A methionine on one of the target's helices stands out at this site, offering a flexible, greasy side chain right beside a charged glutamate. The target is a ubiquitin-like domain-containing protein from Saprolegniaceae, and the binder is a helical minibinder of 85 residues.

Target sequence: MEKLQLAIPTTRDVPDEESKVDDARRLQEEDIDIVFELPDGSEVQEKFKKGQTIAVLKSYLSMEFDLPMESLKLLHRDTTLIDPYTITDYPDLEALDHVRLRVKQSRK

Starting binder: SPEMDEAFKRFRQILRLAEKKDPRLGHFLRFKLYEFVAKYGEDKRMFVELLEAIEEILYKYGMPEIAEKVRKLIEIVEEMVARDQ

Folding the sequences together gives this model.
């Protein structure tokens, strides 16, 4: 692939660039505060957009806490969250503004 | 890769400076890094493209000193790309 294009080339590419009249896009732009219960027992919190994928949540954990993405599983209650899906793709998460997820790491 | 791990760490430090000045912009840019890693992993050429886009945004938002730090990181990653040839 040639050139990486960020979808931010205008002077208003900061978070309110997208149209607010599209109700489906507004839901995906809603915030959710996620508390991650890390494998070592510690907890960290970060704010995400509901339109972001589970892969992005894992990328955050990998970058900030040195957890290899390929070894990570994210769980809400007993449901394993799947990388290509967004938060809005999970009915139990879609309406929440705050949620607790467990982070498990497979050992080799 | 240890080289790219260090480059990502430096970039996160640069983005933290931007987030201190403008929290909404900094948060937006930091998430562009997470999105990048989720899609491209440690692809050096694509990372240069990301850095160049972020550098431009930082200039547009009045943070030229932070953008200059991004330019220096671009030069480092471009050297990595050249060595991989």
């Amino acid at each position: 692939m040639e050139k990486l294009q960020l979808a931010i080339p205008t002077t208003r590419d900061v978070p309110d660039e997208e149209s607010k009249v599209d109700d489906a896009r507004r839901l995906q732009e809603e915030d959710i505060d996620i508390v991650f219960e890390l494998p070592d027992g510690s907890e960290v919190q970060e704010k995400f957009k509901k339109g972001q994928t589970i892969a992005v949540l894992k990328s955050y954990l990998s970058m900030e806490f040195d957890l290899p993405m390929e070894s990570l599983k994210l769980l809400h209650r007993d449901t394993t969250l799947i990388d290509p899906y967004t938060i809005t793709d999970y009915p139990d998460l879609e309406a929440l503004d705050h949620v607790r997820l467990r982070v498990k790491q497979s050992r080799k | 890769s240890p080289e790219m791990d260090e480059a990502f760490k430096r970039f996160r430090q640069i983005l933290r400076l931007a987030e201190k000045k403008d929290p909404r912009l900094g948060h937006f840019l930091r998430f562009k890094l997470y999105e990048f890693v989720a899609k491209y992993g440690e692809d050096k050429r694509m990372f240069v493209e990301l850095l160049e886009a972020i550098e431009e945004i930082l200039y547009k938002y009045g943070m030229p000193e932070i953008a200059e730090k991004v330019r220096k990181l671009i030069e480092i990653v471009e050297e990595m790309v050249a060595r991989d040839q």

All structures and outcomes here come from computation, and none from experiment.

That methionine is the target's Met63, and the binder's Phe8, Arg12, Tyr34 and Val37 gather around it. Binder helix 2 also reaches the target strand bearing Glu46 and Phe48, while helix 3 rests against the target's N-terminal loop at Leu4 and Leu6. Each mutant is made from the running best and compared with it, and the replaced residues always belong to the binder.

## Mutant 1: Arg30 and Lys32

Arg30 to Val with Lys32 to Leu makes predicted binding far weaker. On helix 2, Arg30 forms a salt bridge with the target's Glu46, while Lys32 has no steady partner. The mutant cannot be placed reliably on the target. Losing the charge pair is a plausible cause, though the two replacements cannot be separated. The starting design remains the running best.

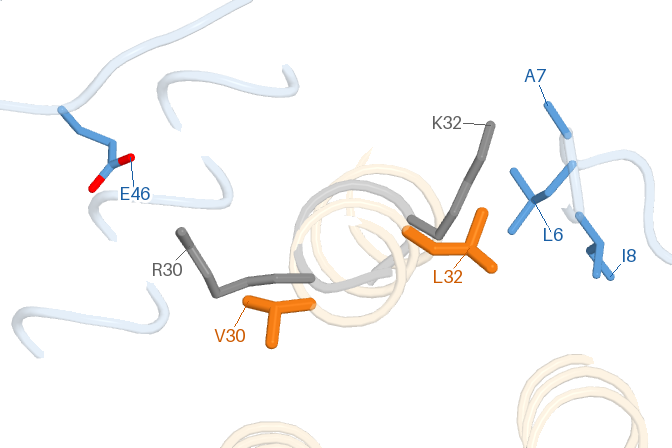
Arg30 to Val and Lys32 to Leu near target Leu6, Ile8 and Glu46, with old side chains gray, new ones orange and target residues blue. In every panel, a dashed line is a polar contact in that particular model; only those that persist from model to model count as bonds in the text.

## Mutant 2: Phe31 and Lys72

The variant with Phe31 to Met and Lys72 to Glu shows improved predicted binding. Met31 keeps the ring's packing against target Glu46 and Phe48, though not Gln52, and the binder's His27 gains a hydrogen bond to target Glu46 and contact with Lys47. A flexible side chain may let helix 2 settle against the strand. Position 72, on helix 4, has no lasting contact in either form but may still contribute. Both replacements are carried forward.

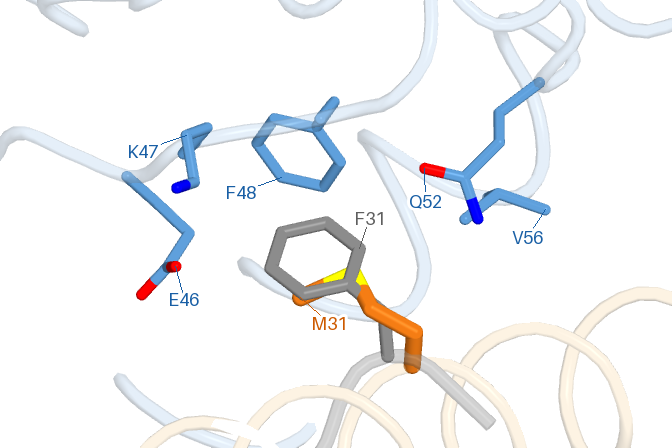
Phe31 to Met beside target Glu46, Phe48 and Gln52.

## Mutant 3: Tyr34

Here is the prediction for Tyr34 to Leu: binding is sharply down. Tyr34, on helix 2, lies against the target's Tyr60, Met63 and Glu64, hydrogen bonding to Glu64 and, through its backbone, to Ser59. With leucine, no dependable pose emerges. Since this replacement stands alone, the site appears to need the ring's breadth, its hydroxyl or both. Tyrosine stays.

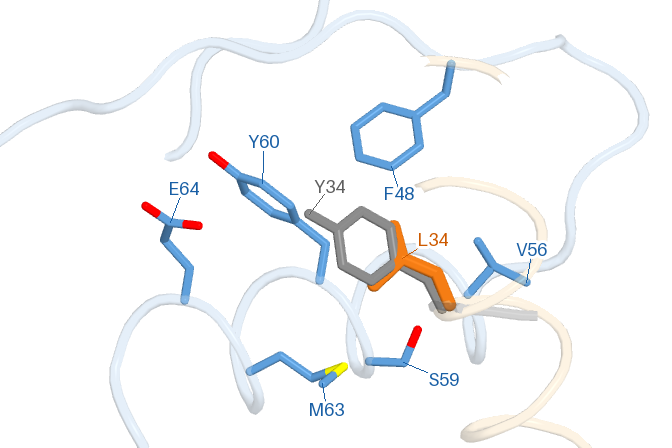
Tyr34 to Leu among target Ser59, Tyr60, Met63 and Glu64.

## Mutant 4: Phe28 and Glu49

Upon changing Phe28 to Ala and Glu49 to Gln, the complex is predicted to form about as readily. Neither original residue has a steady contact in the running best. Ala28 now touches target Pro9, and Gln49, on helix 3, hydrogen bonds to the backbone of target Glu2 and Leu4. The binder's Lys32 and Tyr40 also pick up this loop. Added contacts evidently need not bring a gain, and neither replacement is kept.

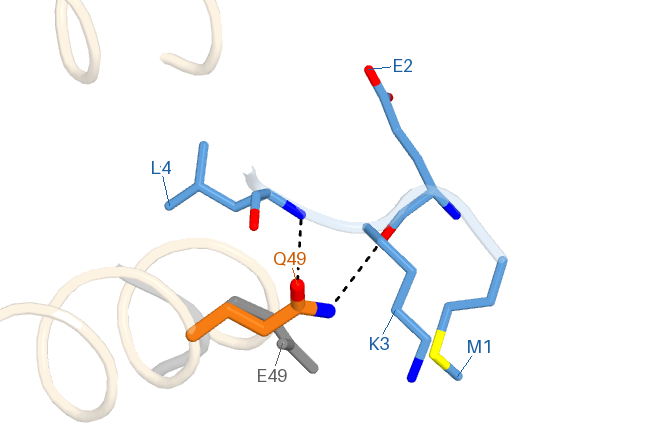
Glu49 to Gln beside target Met1, Glu2, Lys3 and Leu4.

## Mutant 5: Arg12 and Val37

As for Arg12 to Glu with Val37 to Leu, the binder is expected to end up binding far worse. From helix 1, Arg12 hydrogen bonds to the backbone of target Met63 and pairs with Glu64, while Val37 nestles against target Ser59 and Met63. The mutant has no trustworthy pose. Glutamate could repel the target's Glu64, and leucine could crowd a close fit. Both are discarded.

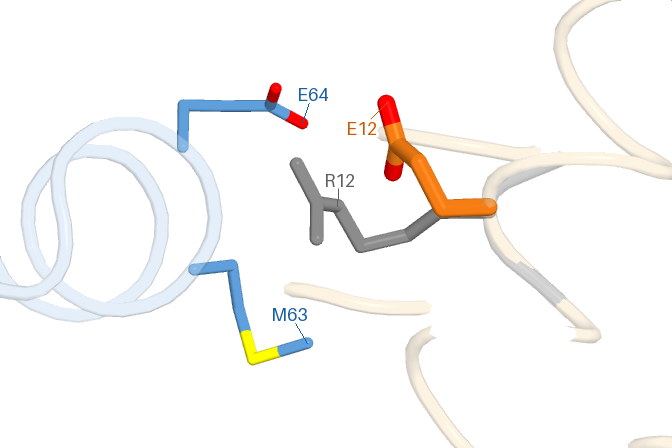
Arg12 to Glu near target Met63 and Glu64, with the mutant laid onto the earlier pose.

## Mutant 6: Lys32

With Lys32 to Glu, the binder is now predicted to bind more readily. The lysine has no stable partner, whereas glutamate leans on target Leu6. The binder's Phe28 also gains contact with target Ala7 and Ile8, and its Ile57 with that same Ile8. The charge reversal may help the N-terminal loop lie against the binder, although no new salt bridge appears. This becomes the running best.

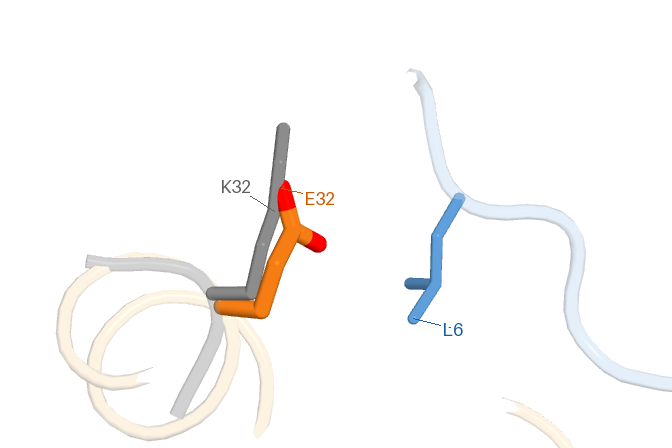
Lys32 to Glu beside target Leu6.

## Mutant 7: Glu35 and Phe36

Glu35 to Met with Phe36 to Leu makes modelled binding weaker. Met35 rests on target Gln52 and Val56 but gives up glutamate's hydrogen bond to Gln52. Position 36 only grazes target Leu4 either way, and the binder's Val37 loses touch with target Ser59. The missing hydrogen bond is a reasonable suspect, though the smaller residue at 36 could also matter. The pair is dropped.

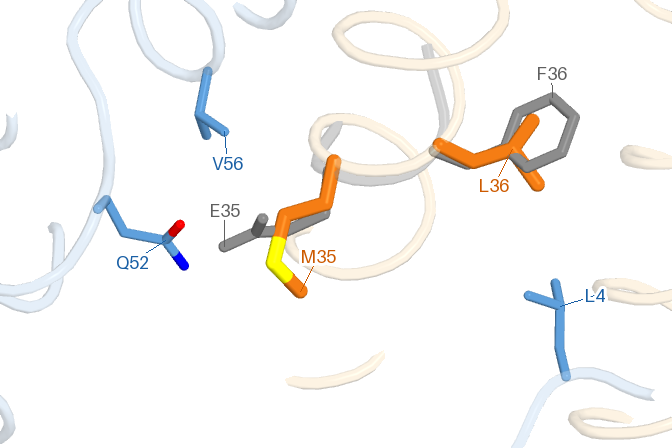
Glu35 to Met and Phe36 to Leu with target Leu4, Gln52 and Val56.

## Mutant 8: Glu49

The Glu49 to Lys variant shows essentially unchanged predicted binding. Glutamate only brushes target Glu2, Lys3 and Leu4, and lysine holds no steady contact. The pose shifts, and the binder's Phe28 and Ile57 let go of target Ile8, so the contacts do not fully explain the even result. Position 49 seems tolerant of either charge, and Glu49 stays.

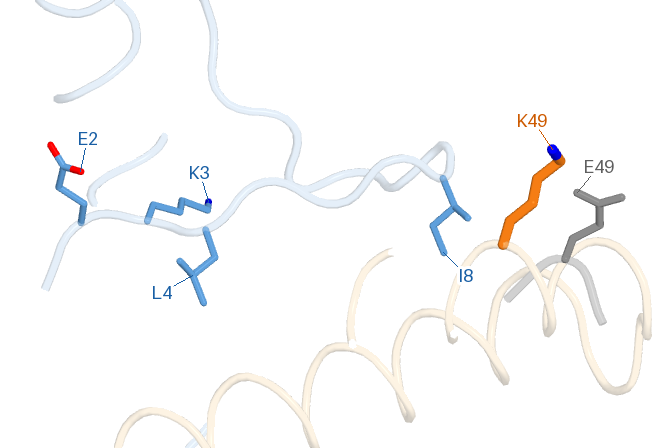
Glu49 to Lys with target Glu2, Lys3, Leu4 and Ile8.

## Mutant 9: Phe28 and Met31

For Phe28 to Leu with Met31 to Gln, the computed call is that binding is up. Leu28 keeps only Ile8 from the ring's contacts with target Ala7, Ile8 and Pro9. Gln31 still lies against target Phe48 and adds hydrogen bonds to the target's Lys47 backbone and Gln52, suggesting that an amide suits this partly polar patch. The binder's Ala38 and Tyr61 also gain hydrogen bonds, to target Ser59 and Pro9 respectively. The credit belongs to the pair, and both enter the running best.

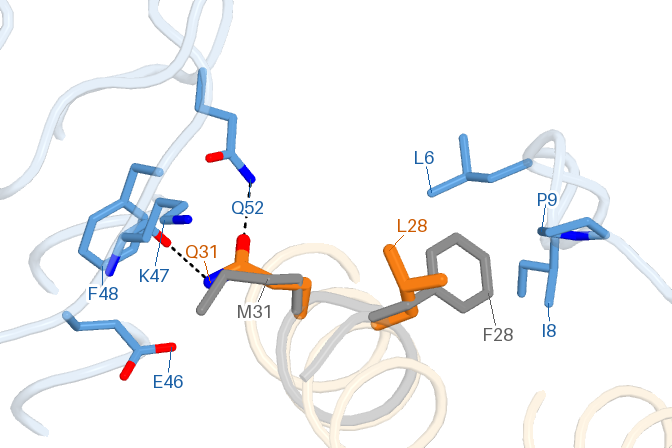
Phe28 to Leu and Met31 to Gln with target Ile8, Lys47, Phe48 and Gln52.

## Mutant 10: His27 and Tyr40

Upon changing His27 to Phe and Tyr40 to Ala, the modelled complex forms far less readily. Phe27 sits against target Lys47 and Phe48 but cannot make histidine's hydrogen bond to target Glu46. Position 40 has no regular partner before or after, yet the binder's Tyr34 and Ala38 lose contacts on the target helix. The lost bond or altered packing within the binder could be responsible. Neither replacement is kept.

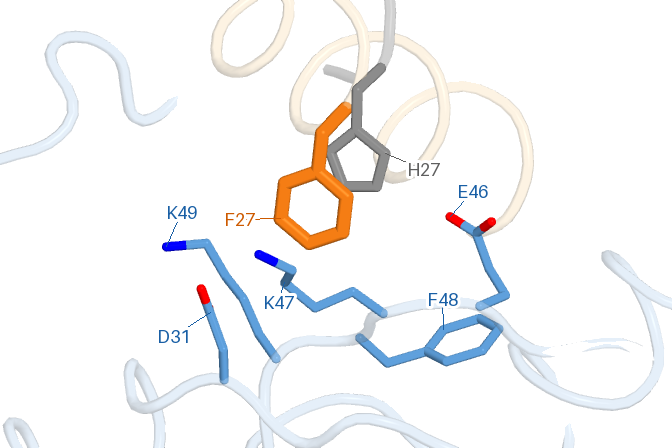
His27 to Phe beside target Glu46, Lys47 and Phe48.

## Mutant 11: Arg30 and Ala53

As for Arg30 to Tyr with Ala53 to Met, the binder ends up with far worse predicted binding. Tyr30 gives up the salt bridge to target Glu46 and merely skims target Glu64. On helix 3, Met53 reaches target Leu4 and Leu6, where alanine hardly meets Leu4, but the binder's Gln31 loses its hold on the strand. Both mutants lacking Arg30 fare badly, which points to the salt bridge without isolating it. The running best stands.

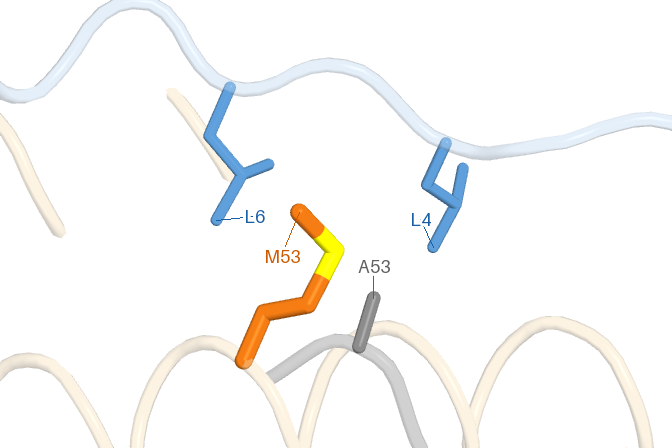
Ala53 to Met beside target Leu4 and Leu6.

## Mutant 12: Glu32 and Glu35

Given Glu32 to Arg and Glu35 to Met, the binder is now expected to bind far less readily. Arg32 retains contact with target Leu6 and adds a hydrogen bond to the target's Ala7 backbone. However, both Met35 and the binder's Gln31 now lack hydrogen bonds to target Gln52, and the binder's Leu28 leaves target Ile8. The disrupted polar network and the return of positive charge at 32 may each contribute. Both glutamates stay.

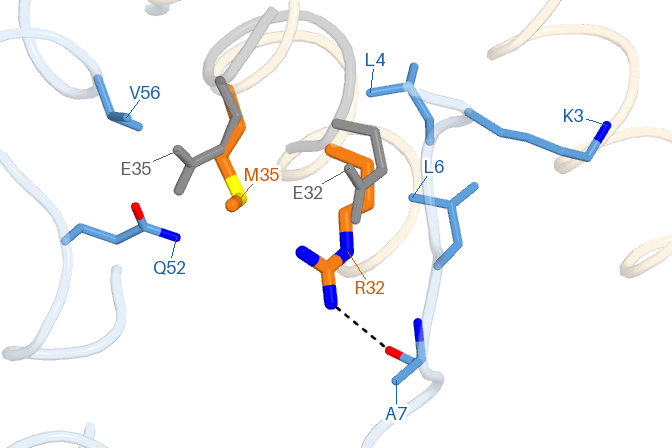
Glu32 to Arg and Glu35 to Met with target Leu6, Ala7, Gln52 and Val56.

## Mutant 13: Val37 and Ala38

Val37 to Glu with Ala38 to Ile makes computed binding far weaker. Here helix 2 meets the target helix, with Val37 against target Ser59 and Met63, and Ala38 against target Ala55 and Val56. No convincing complex is found for the mutant. Burying a charge at 37 or forcing a branched side chain into alanine's space could each push the helices apart. Neither is carried forward.

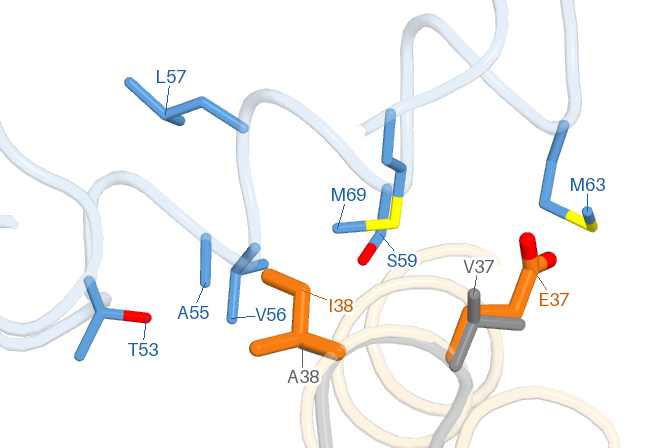
Val37 to Glu and Ala38 to Ile, laid onto the earlier pose, with target Ala55, Val56, Ser59 and Met63.

## Mutant 14: Leu33 and Lys39

The variant with Leu33 to Asn and Lys39 to His shows greatly reduced predicted binding. Leu33 presses on target Met63, which the polar asparagine scarcely reaches, and the binder's Ala38 loses its backbone hydrogen bond to target Ser59. Neither residue at 39 engages the target steadily. Thinner hydrophobic cover for the methionine is a likely, though unproven, explanation. The mutant is set aside.

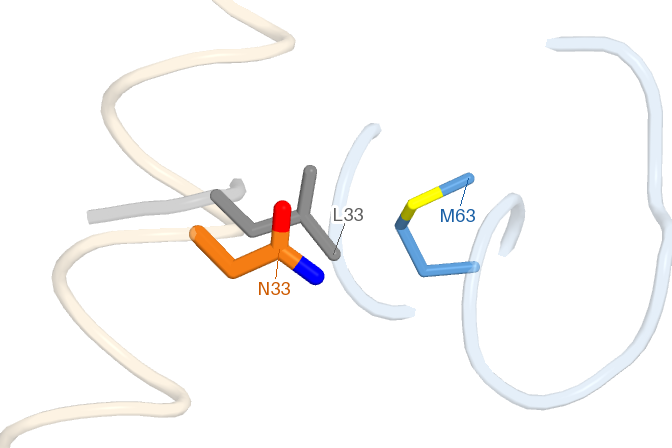
Leu33 to Asn beside target Met63.

## Mutant 15: Leu28 and Gln31

Here is the prediction for Leu28 to Val with Gln31 to Lys: binding is steeply down. The mutant's pose is too uncertain to read, so only the old contacts offer clues. Valine may fall short of target Ile8, and lysine, unlike glutamine, cannot both donate and accept hydrogen bonds between the target's Lys47 backbone and Gln52. Leu28 and Gln31 remain.

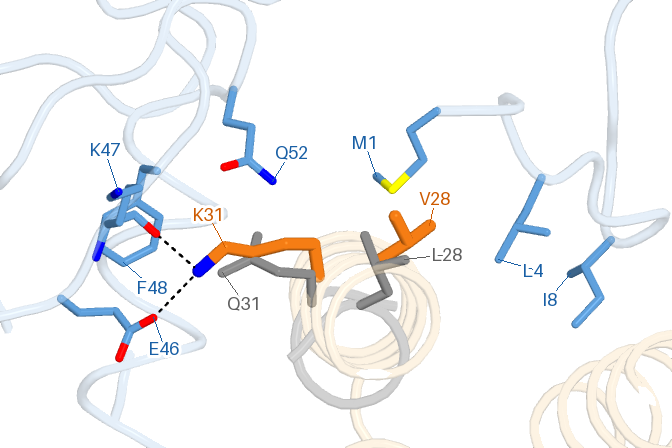
Leu28 to Val and Gln31 to Lys with target Ile8, Lys47, Phe48 and Gln52.

## Mutant 16: Phe8 and Leu33

Upon changing Phe8 to Leu and Leu33 to Pro, the complex is predicted to form far less readily. Both original residues touch target Met63, from helices 1 and 2 respectively, and the mutant finds no reliable placement. Proline lacks the backbone amide hydrogen that a helix uses and may distort helix 2, while leucine offers less surface than Phe8. Both replacements are dropped.

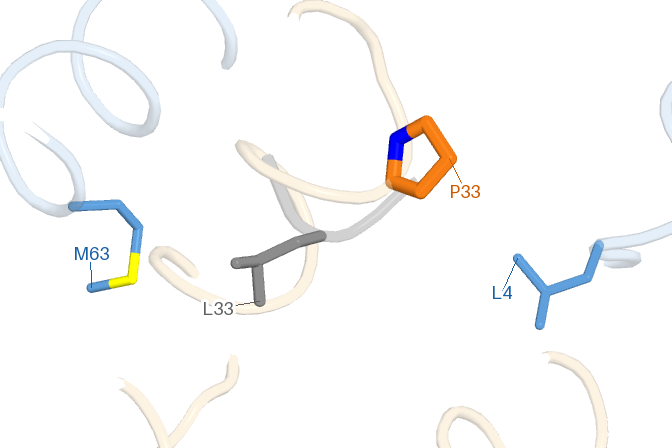
Leu33 to Pro, laid onto the earlier pose, with target Leu4 and Met63.

## Mutant 17: Glu32

As for Glu32 to Phe, the binder is predicted to end up binding worse. A hydrophobic ring might seem a natural partner for target Leu6, yet it makes only glancing contact where glutamate packs. The binder's His27, Leu28 and Gln31 also lose packing against target Lys47, Ile8 and Phe48 respectively, suggesting that the ring unsettles helix 2. Glu32 is retained.

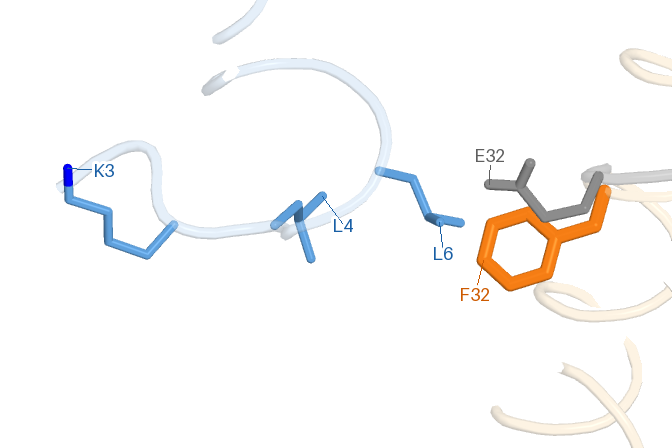
Glu32 to Phe beside target Lys3, Leu4 and Leu6.

## The resulting design

The overall best is mutant 9, whose predicted binding is far better than the starting design's and whose interface is modelled with confidence. It carries Phe28 to Leu, Phe31 to Gln (by way of Met), Lys32 to Glu and Lys72 to Glu.

Final binder: SPEMDEAFKRFRQILRLAEKKDPRLGHLLRQELYEFVAKYGEDKRMFVELLEAIEEILYKYGMPEIAEKVRELIEIVEEMVARDQ

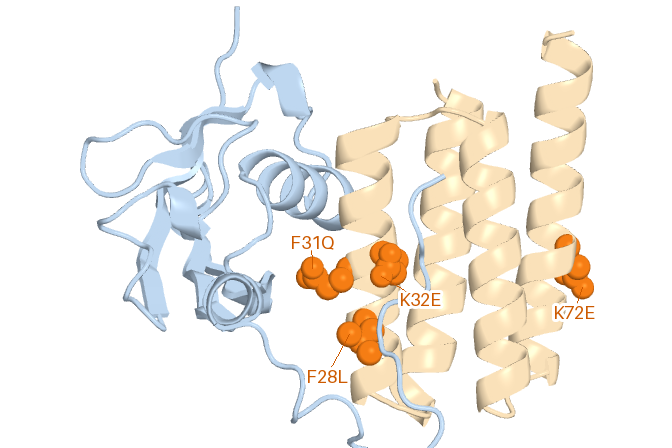
The whole final complex, with the target pale blue, the binder pale orange and side chains that differ from the start as orange spheres.

## What this target wants

The predictions favor a hydrophobic collar around the target's Met63, built from the binder's Phe8, Leu33, Tyr34 and Val37, with Arg12 pairing with target Glu64 and a small residue at 38 where the helices meet. Tyrosine at 34 has the most direct support, since the others are changed only in pairs.

Along the target strand and at its Gln52, they favor matched polar groups: His27 and Arg30 for target Glu46, and Gln31 and Glu35 for target Gln52. Facing the target's N-terminal loop, leucine serves at 28, and glutamate at 32 outperforms both lysine and phenylalanine. Position 49 is permissive, and the contribution of Glu72 is unresolved.

The predictions argue against charge or bulk at 37 and 38, a polar residue or proline at 33, and trading hydrogen bonds or salt bridges for hydrophobic contact. They favor keeping helix 2 seated on the target's helix and strand over collecting extra contacts at the tip of its N-terminal loop.